The target is a Cro/Cl family transcriptional regulator from Burkholderiales, an order of bacteria; the sequence here may be just one domain of it. Regulators of this family typically grip DNA with a helix-turn-helix fold.

Target sequence: METLKQAVEARGLKASAELLAVTPQRLSNWMERGVPVEHCAAVDAALGVSRKTLRPDDWHLIWPELGTPAEAKEAAHG

The site is mostly helical. Its residues are Ala10, Arg11, Ala15, Glu18, Leu19, Leu20, Ala41, Ala42, Ala45, Ala46 and Leu47 in helices, with Ala21 and Gly48 in loops. That makes it a largely greasy surface of small alanines and a few leucines, with charge at Arg11 and Glu18.

The binder is an antibody Fv, a heavy and a light variable domain. Residues are numbered sequentially along each chain.

Starting design: VH: QVQLQQPGTELVKPGASVKLSCKASGYTFTDYFMHWVKQRPGQGLEWIGHIHDDLGIINYNEKFKRMATLTVDKSSSTAYMQLSSLTSEDSAVYYCARGDIVIPFVLDYWGQGTSVTVSS VL: EIQMTQTTSSLSASLGDRVTISCRASQDVGNRLNWYQQKPDGTVKLLIYYASNLASGVPSRFSGSGSGTDYSLTISNLEQEDIATYFCQQIQGLPFTFGGGTKLEIK

Folding the sequences together gives this model.
Amino acid sequence: METLKQAVEARGLKASAELLAVTPQRLSNWMERGVPVEHCAAVDAALGVSRKTLRPDDWHLIWPELGTPAEAKEAAHG
Amino acid sequence: QVQLQQPGTELVKPGASVKLSCKASGYTFTDYFMHWVKQRPGQGLEWIGHIHDDLGIINYNEKFKRMATLTVDKSSSTAYMQLSSLTSEDSAVYYCARGDIVIPFVLDYWGQGTSVTVSS
Amino acid sequence: EIQMTQTTSSLSASLGDRVTISCRASQDVGNRLNWYQQKPDGTVKLLIYYASNLASGVPSRFSGSGSGTDYSLTISNLEQEDIATYFCQQIQGLPFTFGGGTKLEIK
């Protein structure tokens, strides 16, 4: 799975920001500080960076529908 | 089975507008981009734009931005493209195509195209 | 805007031939390059995505190759149903431009 930084470096900052309909500065801030929850689905769909990769610590709480049965069991047992 | 259904033909007078439809079935409509592509007779394909309404993303080719407007109707799983102020240069086949989200912007299913003829 | 060039606009070949169709980008597109087949009746389908990946349901006689600015579609063992026009498309940056197409005929 590609990180956000890897995807943006491969495509270019300006081109990546255009696909998301945001400014290059805003995308750069997301690369540095994390993508807000409400924008993760757009980054996933436009740049192909999974929401699990964007939010590794809490994706299973935000989007439990993305987990397999095995991943869901692991998260529940903590 | 994924299908994108488009009307076969539209006849339009110069200066008028037309609203082209693309009815989707066989998948969760709101999870994918819809793209629109123009093909003039005997010529290549031109990307017009795409829309993902749930994500709030609409992008246009600047060449078409002043005449094309993309919308969707989620309740009928239908995407629309309105073309305004038509001239003879706009006579073409217009395709809709579904944009994959696993490998972004791969156009994995296409409609049959609507043939638009602009004539006086 | 990234320009896509298919220098050969029309091509004739015999059944069973191996055919290579070229596509050149005006700048590096990072393998974000798709190939589409348009049949004479106007139906379009995806053949190859991301330069070299075969789309679902596409016969293995189709393959894609290349990198950077230079890409190719190869059809081995040409069949009658391969009569079509073939288009490349870059998806590196907006607008997602297509090549001009290569029309393939069987002689």
């Amino acid at each position: 799975m590609e990180t956000l930084k890897q995807a943006v470096e491969a495509r270019g900052l300006k081109a990546s920001a255009e696909l998301l309909a945001v400014t290059p500065q805003r995308l750069s801030n997301w690369m540095e500080r994390g993508v807000p929850v409400e924008h993760c689905a757009a980054v996933d769909a436009a740049l192909g960076v999974s929401r699990k990769t964007l939010r590794p610590d809490d994706w299973h709480l935000i989007w439990p529908e993305l987990g397999t049965p095995a991943e869901a069991k692991e998260a529940a047992h903590g | 089975q994924v299908q994108l259904q488009q009307p076969g033909t539209e006849l339009v007078k110069p200066g008028a507008s037309v609203k082209l439809s693309c009815k989707a079935s066989g998948y969760t409509f709101t999870d994918y981009f819809m793209h629109w592509v123009k093909q003039r007779p005997g010529q290549g394909l031109e990307w017009i734009g795409h829309i993902h309404d749930d994500l709030g993303i609409i992008n246009y080719n600047e060449k078409f931005k002043r005449m094309a407007t993309l919308t969707v109707d989620k309740s009928s799983s239908t995407a629309y493209m309105q073309l305004s102020s038509l001239t003879s240069e706009d006579s073409a086949v217009y395709y809709c195509a579904r944009g994959d989200i696993v490998i972004p912007f791969v156009l994995d299913y296409w409609g049959q195209g609507t043939s638009v003829t602009v004539s006086s | 805007e990234i320009q896509m060039t298919q220098t050969t606009s029309s091509l004739s070949a015999s059944l069973g031939d191996r055919v290579t169709i070229s596509c050149r980008a005006s700048q590096d597109v990072g393998n974000r390059l798709n190939w589409y087949q348009q049949k004479p009746d106007g139906t379009v389908k995806l053949l190859i995505y991301y330069a070299s990946n075969l789309a679902s349901g596409v016969p293995s006689r189709f393959s894609g190759s290349g990198s950077g600015t230079d890409y190719s579609l190869t059809i081995s063992n040409l069949e009658q149903e391969d009569i079509a026009t073939y288009f490349c498309q870059q998806i590196q940056g907006l607008p997602f431009t297509f090549g001009g197409g290569t029309k393939l005929e069987i002689k």

Each variant below is compared with the current lead, the best design so far. The structures and the binding outcomes are all computed, not measured, and may be mistaken.

## Light Leu94 to Met

What happens to binding in the light leucine 94 to methionine variant?

Result: It likely goes down, so the starting design remains the current lead. Light Leu94 sits in CDR-L3 and rests against target Glu18 and Leu19. The methionine is modelled against the same two residues, so the contacts don't explain the loss. One possibility is that methionine's longer, more flexible chain fits less neatly.

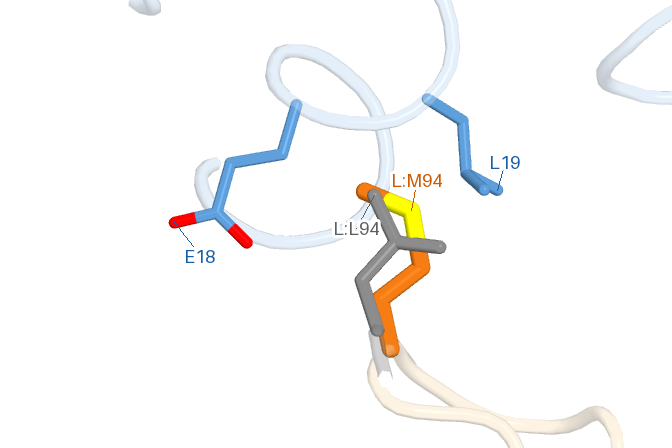
Light leucine 94 to methionine beside target Glu18 and Leu19, with the old side chain in gray, the new one in orange and the target's residues in blue. The close-ups each come from a single predicted structure, whose polar contacts are dashed; the discussion ignores those that don't recur across predictions.

## Heavy Leu55 to Ile with light Leu94 to Val

True or false: heavy leucine 55 to isoleucine, together with light leucine 94 to valine, makes the binder a weaker binder of the target.

Result: False; predicted binding barely shifts, and the current lead is kept. Heavy residue 55, in CDR-H2, lies against target Ala41 and Ala42, and isoleucine holds both contacts. Light Val94 is shorter than leucine and only grazes Glu18 and Leu19. Since the substitutions came together, a small gain from one could be hiding a small loss from the other.

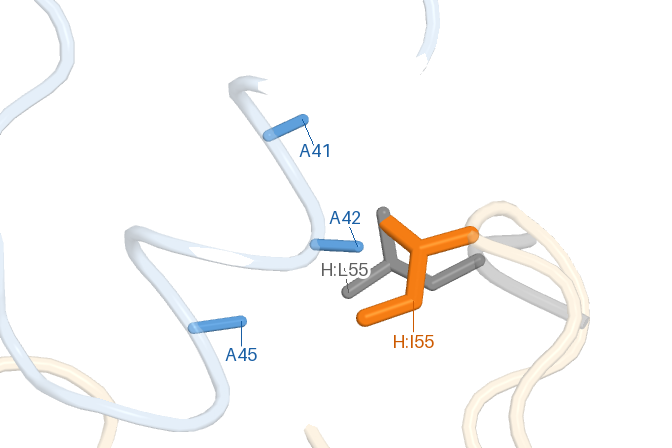
Heavy leucine 55 to isoleucine beside target Ala41, Ala42 and Ala45.

## Light Phe96 to Tyr

Tell me what light phenylalanine 96 to tyrosine does to affinity for the target.

Result: It lowers it by a large margin, according to the prediction, and the current lead is unchanged. Light Phe96, in CDR-L3, lies against target Leu19. Tyrosine keeps the ring and adds a hydroxyl, but the variant's binding pose can't be modelled with confidence, so its new contacts are unknown. A likely reason is that the polar hydroxyl is poorly suited to a spot beside a greasy leucine.

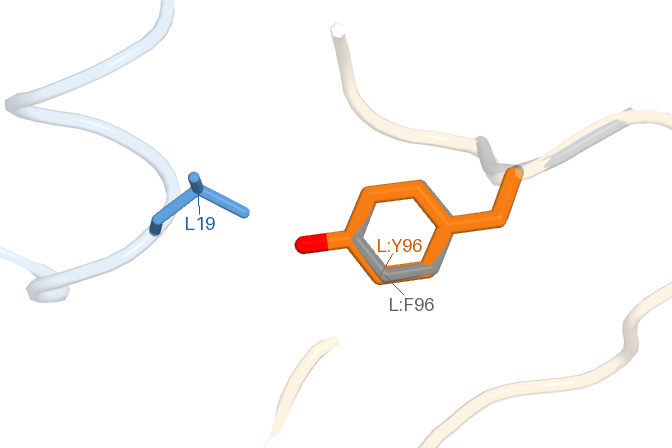
Light phenylalanine 96 to tyrosine beside target Leu19, with the variant laid onto the earlier design's pose.

## Heavy Phe105 to Ile with light Phe96 to Met

Is heavy phenylalanine 105 to isoleucine, combined with light phenylalanine 96 to methionine, likely to strengthen binding?

Result: No, it probably weakens it severely, and the current lead stays. Heavy Phe105, in CDR-H3, covers target Leu19 and Ala46, while light Phe96 also meets Leu19. This variant swaps both aromatic rings for aliphatic chains, and the model can't place it reliably. Losing the broad, flat rings may be the problem, but the pair can't tell us which loss matters more.

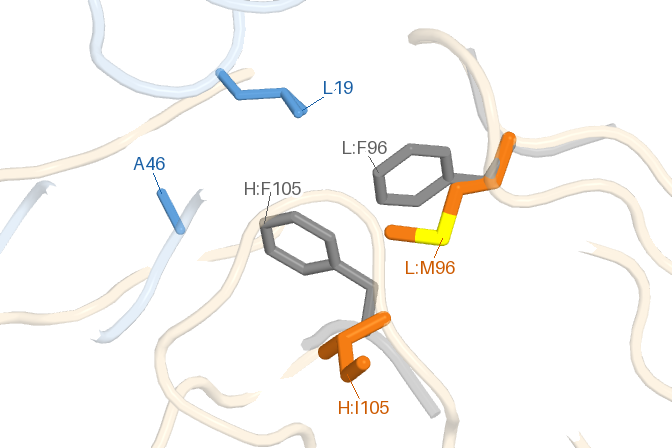
Heavy phenylalanine 105 to isoleucine and light phenylalanine 96 to methionine beside target Leu19 and Ala46, with the variant laid onto the earlier design's pose.

## Heavy Leu55 to Thr with heavy Phe105 to Val

What happens to binding in the variant with heavy leucine 55 to threonine and heavy phenylalanine 105 to valine?

Result: It likely goes down a long way, leaving the current lead in place. In the lead, Leu55 covers target Ala41 and Ala42, and Phe105 covers Leu19 and Ala46. Both replacements are smaller, and threonine is also more polar, so the variant probably gives up greasy contact. No dependable pose emerges to confirm that, and the two effects can't be separated here.

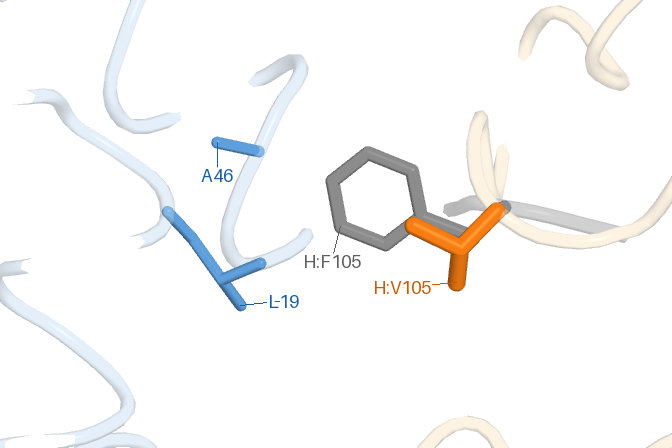
Heavy phenylalanine 105 to valine beside target Leu19 and Ala46, with the variant laid onto the earlier design's pose.

## Heavy Leu55 to Thr

True or false: heavy leucine 55 to threonine makes the binder a weaker binder of the target.

Result: True; it is predicted to become far weaker, and the current lead holds. Made alone, this substitution is enough for a large predicted loss. Leucine's contacts with target Ala41 and Ala42 are purely greasy, and threonine brings a hydroxyl to that patch. Its polarity is the likely culprit, though the modelled pose is too uncertain to show what happens.

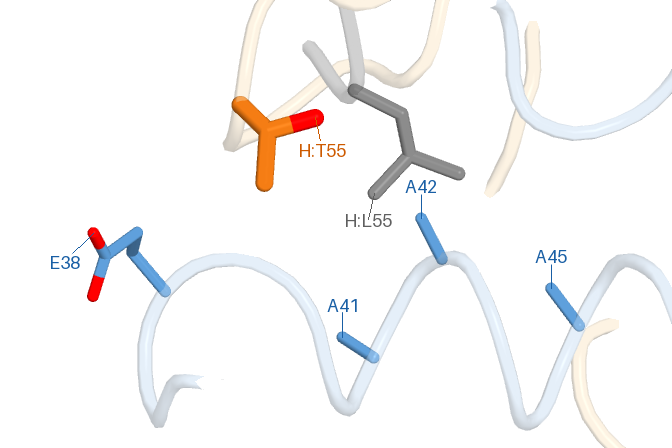
Heavy leucine 55 to threonine beside target Glu38, Ala41, Ala42 and Ala45.

## Heavy Ile57 to Thr

Tell me what heavy isoleucine 57 to threonine does to affinity for the target.

Result: It lowers it sharply, by prediction, and the current lead doesn't change. Heavy Ile57, also in CDR-H2, makes only light contact with target Leu19, Leu20 and Ala42. The size of the loss is therefore surprising, and with no trustworthy pose for the variant, the contacts don't account for it. Swapping a greasy side chain for a more polar one near two leucines is a plausible part of the story.

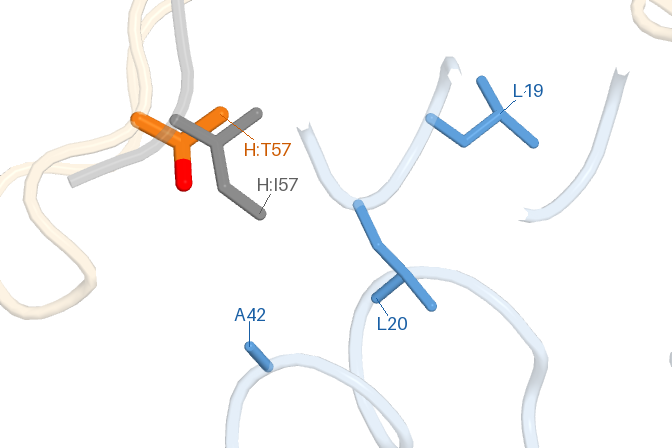
Heavy isoleucine 57 to threonine beside target Leu19, Leu20 and Ala42.

## Heavy Leu55 to Asp with light Leu94 to Tyr

Is heavy leucine 55 to aspartate, paired with light leucine 94 to tyrosine, likely to strengthen binding?

Result: No, it probably weakens it greatly, and the current lead stands. Aspartate puts a negative charge where leucine met target Ala41 and Ala42, which offer no opposite charge to pair with it. Tyrosine puts a bulky ring where light Leu94 met Glu18 and Leu19. Either could do harm, but the model settles on no clear pose and the pair leaves the blame unassigned.

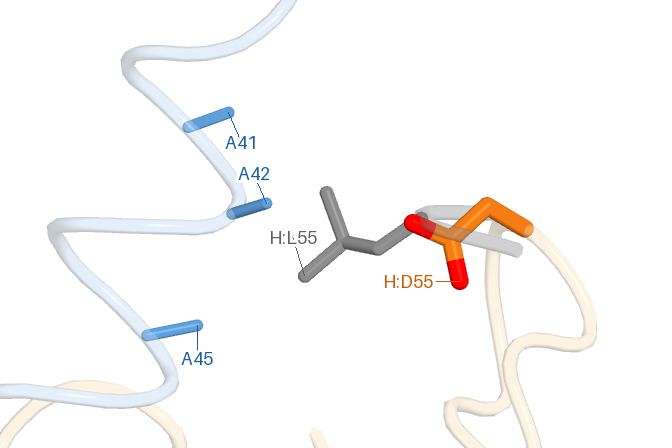
Heavy leucine 55 to aspartate beside target Ala41, Ala42 and Ala45, with the variant laid onto the earlier design's pose.

## Heavy Ile101 to Val with light Arg32 to Ser

What happens to binding in the variant with heavy isoleucine 101 to valine and light arginine 32 to serine?

Result: It likely goes down, and the current lead is retained. Heavy Ile101, in CDR-H3, touches target Ala45, and valine is slightly smaller. Light Arg32, in CDR-L1, lies against target Arg11 even though both are positively charged. Serine removes that like-charge pairing, but also most of the side chain, so lost contact may outweigh any relief. The pose is unclear, and neither substitution can be singled out.

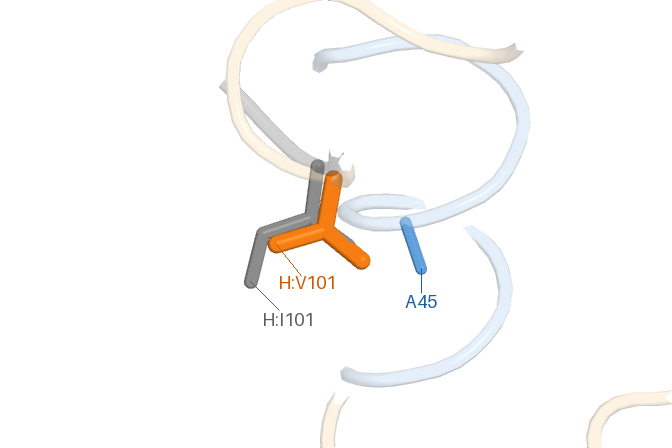
Heavy isoleucine 101 to valine beside target Ala45.

## Heavy Phe105 to Tyr

True or false: heavy phenylalanine 105 to tyrosine makes the binder a weaker binder of the target.

Result: False, it is predicted to become a stronger binder, and this variant is the new current lead. The ring still covers target Leu19 and Ala46, and the tyrosine side chain now also hydrogen-bonds to the backbone of Ala46. Nearby, the side chain of heavy Asn59 gains a hydrogen bond to the backbone of Leu19. The likely reason is that tyrosine keeps the aromatic contact and adds a polar group that finds a partner.

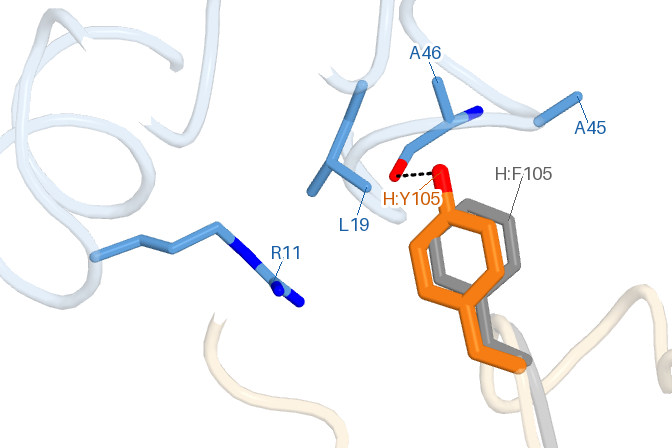
Heavy phenylalanine 105 to tyrosine beside target Arg11, Leu19, Ala45 and Ala46.

## Heavy Leu55 to Val with light Gly93 to Leu

Tell me what heavy leucine 55 to valine, together with light glycine 93 to leucine, does to affinity for the target.

Result: It raises it, by prediction, and the variant carrying both substitutions becomes the current lead. Heavy Val55 keeps target Ala41 and Ala42 and adds Ala45. Light Leu93, in CDR-L3, only skims Ala15, where glycine had skimmed Arg11. Elsewhere, heavy Phe33 picks up Ala46 and heavy Tyr105 picks up Arg11, while heavy Asn59 loses a hydrogen bond to the backbone of Glu18. A compact, greasy valine seems to suit the alanines, but the two substitutions were never tested apart.

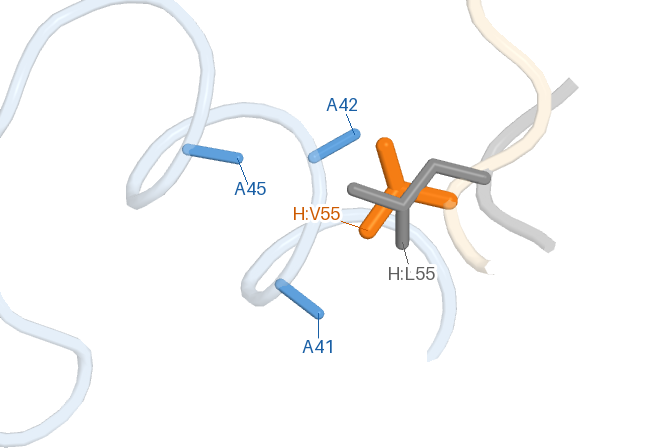
Heavy leucine 55 to valine beside target Ala41, Ala42 and Ala45.

## Heavy Tyr105 to His

Is heavy tyrosine 105 to histidine likely to strengthen binding?

Result: No, it is probably neutral, and the current lead remains. Histidine still meets target Leu19 and still hydrogen-bonds to the backbone of Ala46, but it gives up tyrosine's packing against Arg11 and Ala46. The side chain of light Gln92 also trades a hydrogen bond to the backbone of Ala10 for one to the backbone of Arg11. Retaining an aromatic ring that can hydrogen-bond may be what limits the damage.

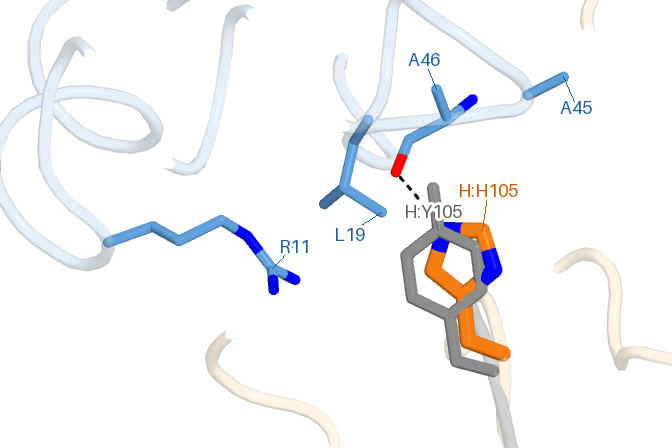
Heavy tyrosine 105 to histidine beside target Arg11, Leu19, Ala45 and Ala46.

## Light Leu94 to Asp

What happens to binding in the light leucine 94 to aspartate variant?

Result: It likely goes down dramatically, so the current lead is kept. Leucine here lies against target Glu18 and Leu19. Aspartate is negatively charged, as is Glu18, and it is a poor match for greasy Leu19. Repulsion and lost greasy contact are the likely reasons, although the variant has no reliable pose to check them against.

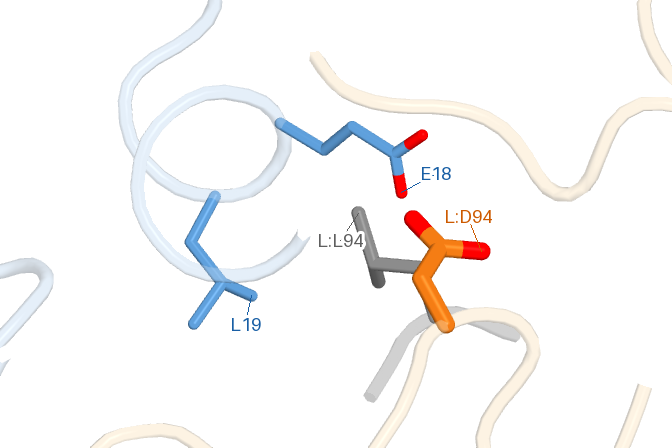
Light leucine 94 to aspartate beside target Glu18 and Leu19, with the variant laid onto the earlier design's pose.

## Heavy Tyr105 to Trp

True or false: heavy tyrosine 105 to tryptophan makes the binder a weaker binder of the target.

Result: True, it is predicted to become weaker, and the current lead stays put. Tryptophan still covers target Leu19 and Ala46 and keeps a hydrogen bond to the backbone of Ala46, but it loses Arg11. Neighbors shift too: heavy Phe33 lets go of Ala46 and heavy Val55 lets go of Ala45, while light Gln92's side chain swaps the backbone of Ala10 for that of Arg11. Tryptophan's extra bulk may be disturbing the surrounding fit.

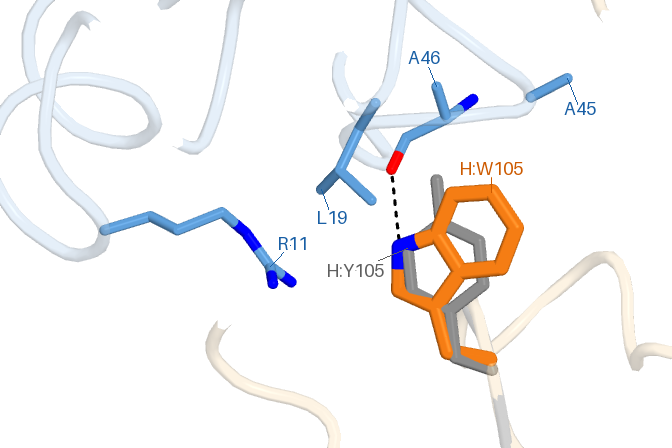
Heavy tyrosine 105 to tryptophan beside target Arg11, Leu19, Ala45 and Ala46.

## Light Arg32 to Tyr

Tell me what light arginine 32 to tyrosine does to affinity for the target.

Result: It lowers it severely, by prediction, and the current lead is unaffected. The substitution removes a positive charge sitting close to target Arg11, which might have been expected to help. Arginine's long chain also makes contact there, however, and the rigid ring of tyrosine may not replace it. With no confident placement of the variant, that remains a guess.

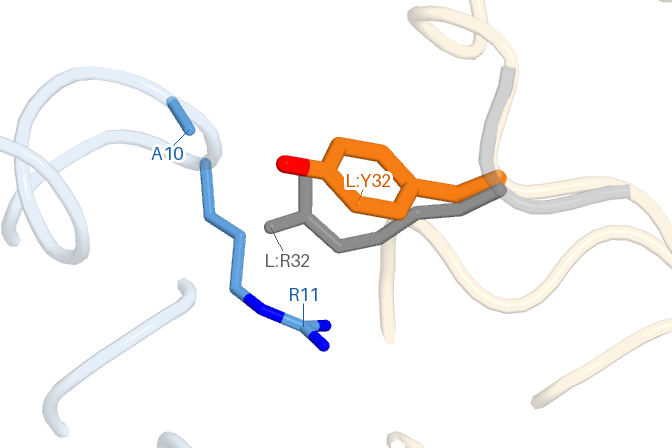
Light arginine 32 to tyrosine beside target Ala10 and Arg11, with the variant laid onto the earlier design's pose.

## Heavy Tyr105 to Phe

Is heavy tyrosine 105 to phenylalanine likely to strengthen binding?

Result: No, it probably weakens it, and the current lead is not replaced. Phenylalanine still lies against target Leu19 and Ala46, but the hydrogen bond to the backbone of Ala46 disappears, along with the contact to Arg11. The two side chains differ only by a hydroxyl, so that group is the likely source of the difference.

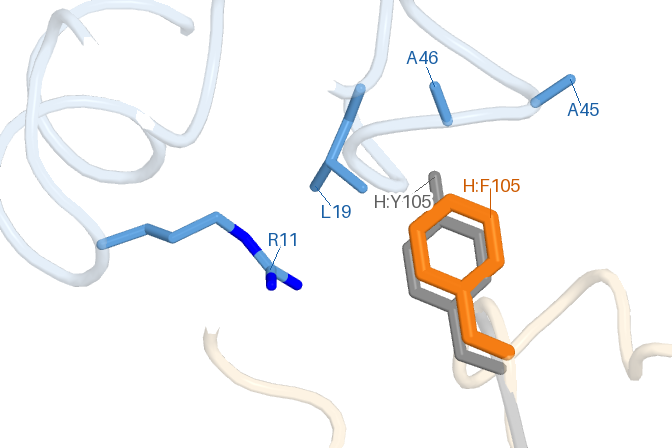
Heavy tyrosine 105 to phenylalanine beside target Arg11, Leu19, Ala45 and Ala46.

## The best design overall

The overall best is the variant with heavy Val55, heavy Tyr105 and light Leu93. It is predicted to bind far better than the starting design, and its modelled interface carries moderate confidence.

Final design: VH: QVQLQQPGTELVKPGASVKLSCKASGYTFTDYFMHWVKQRPGQGLEWIGHIHDDVGIINYNEKFKRMATLTVDKSSSTAYMQLSSLTSEDSAVYYCARGDIVIPYVLDYWGQGTSVTVSS VL: EIQMTQTTSSLSASLGDRVTISCRASQDVGNRLNWYQQKPDGTVKLLIYYASNLASGVPSRFSGSGSGTDYSLTISNLEQEDIATYFCQQIQLLPFTFGGGTKLEIK

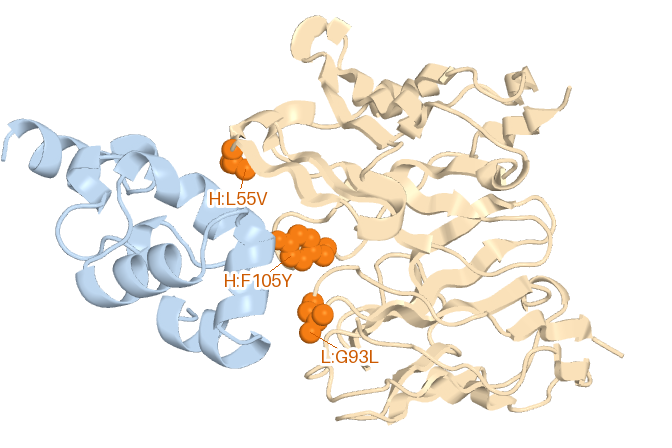
The whole final complex, with the target in pale blue, the binder in pale orange and the side chains that differ from the start as orange spheres.

## What this target wants from a binder

The predictions favor a greasy surface with a few well-placed polar groups. At heavy 55, facing Ala41, Ala42 and Ala45, they favor a compact aliphatic side chain. Valine appears in the best design, though it arrived with light Leu93, and isoleucine looked neutral alongside another change. Threonine alone was heavily penalized, and aspartate fared badly in a pair. Heavy 57 also seems to need its isoleucine rather than threonine.

Heavy 105 favors an aromatic ring that can also hydrogen-bond to the backbone of Ala46. Tyrosine leads, histidine comes close, and phenylalanine and tryptophan fall behind. Isoleucine and valine appeared only in failing pairs, so the case against them is weaker.

On the light chain, the predictions favor leucine at 94, beside Glu18 and Leu19, and warn against aspartate. Phenylalanine is favored at 96, against Leu19. Arginine is best left at 32 despite its like-charged neighbor Arg11, since tyrosine was much worse and serine did poorly in a pair. Light Gln92 was never varied, but its hydrogen bonds to the backbones of Ala10 and Arg11 make it a sensible residue to keep.

Above all, the predictions advise against placing polar or charged groups on the alanine and leucine patches unless they have a clear partner.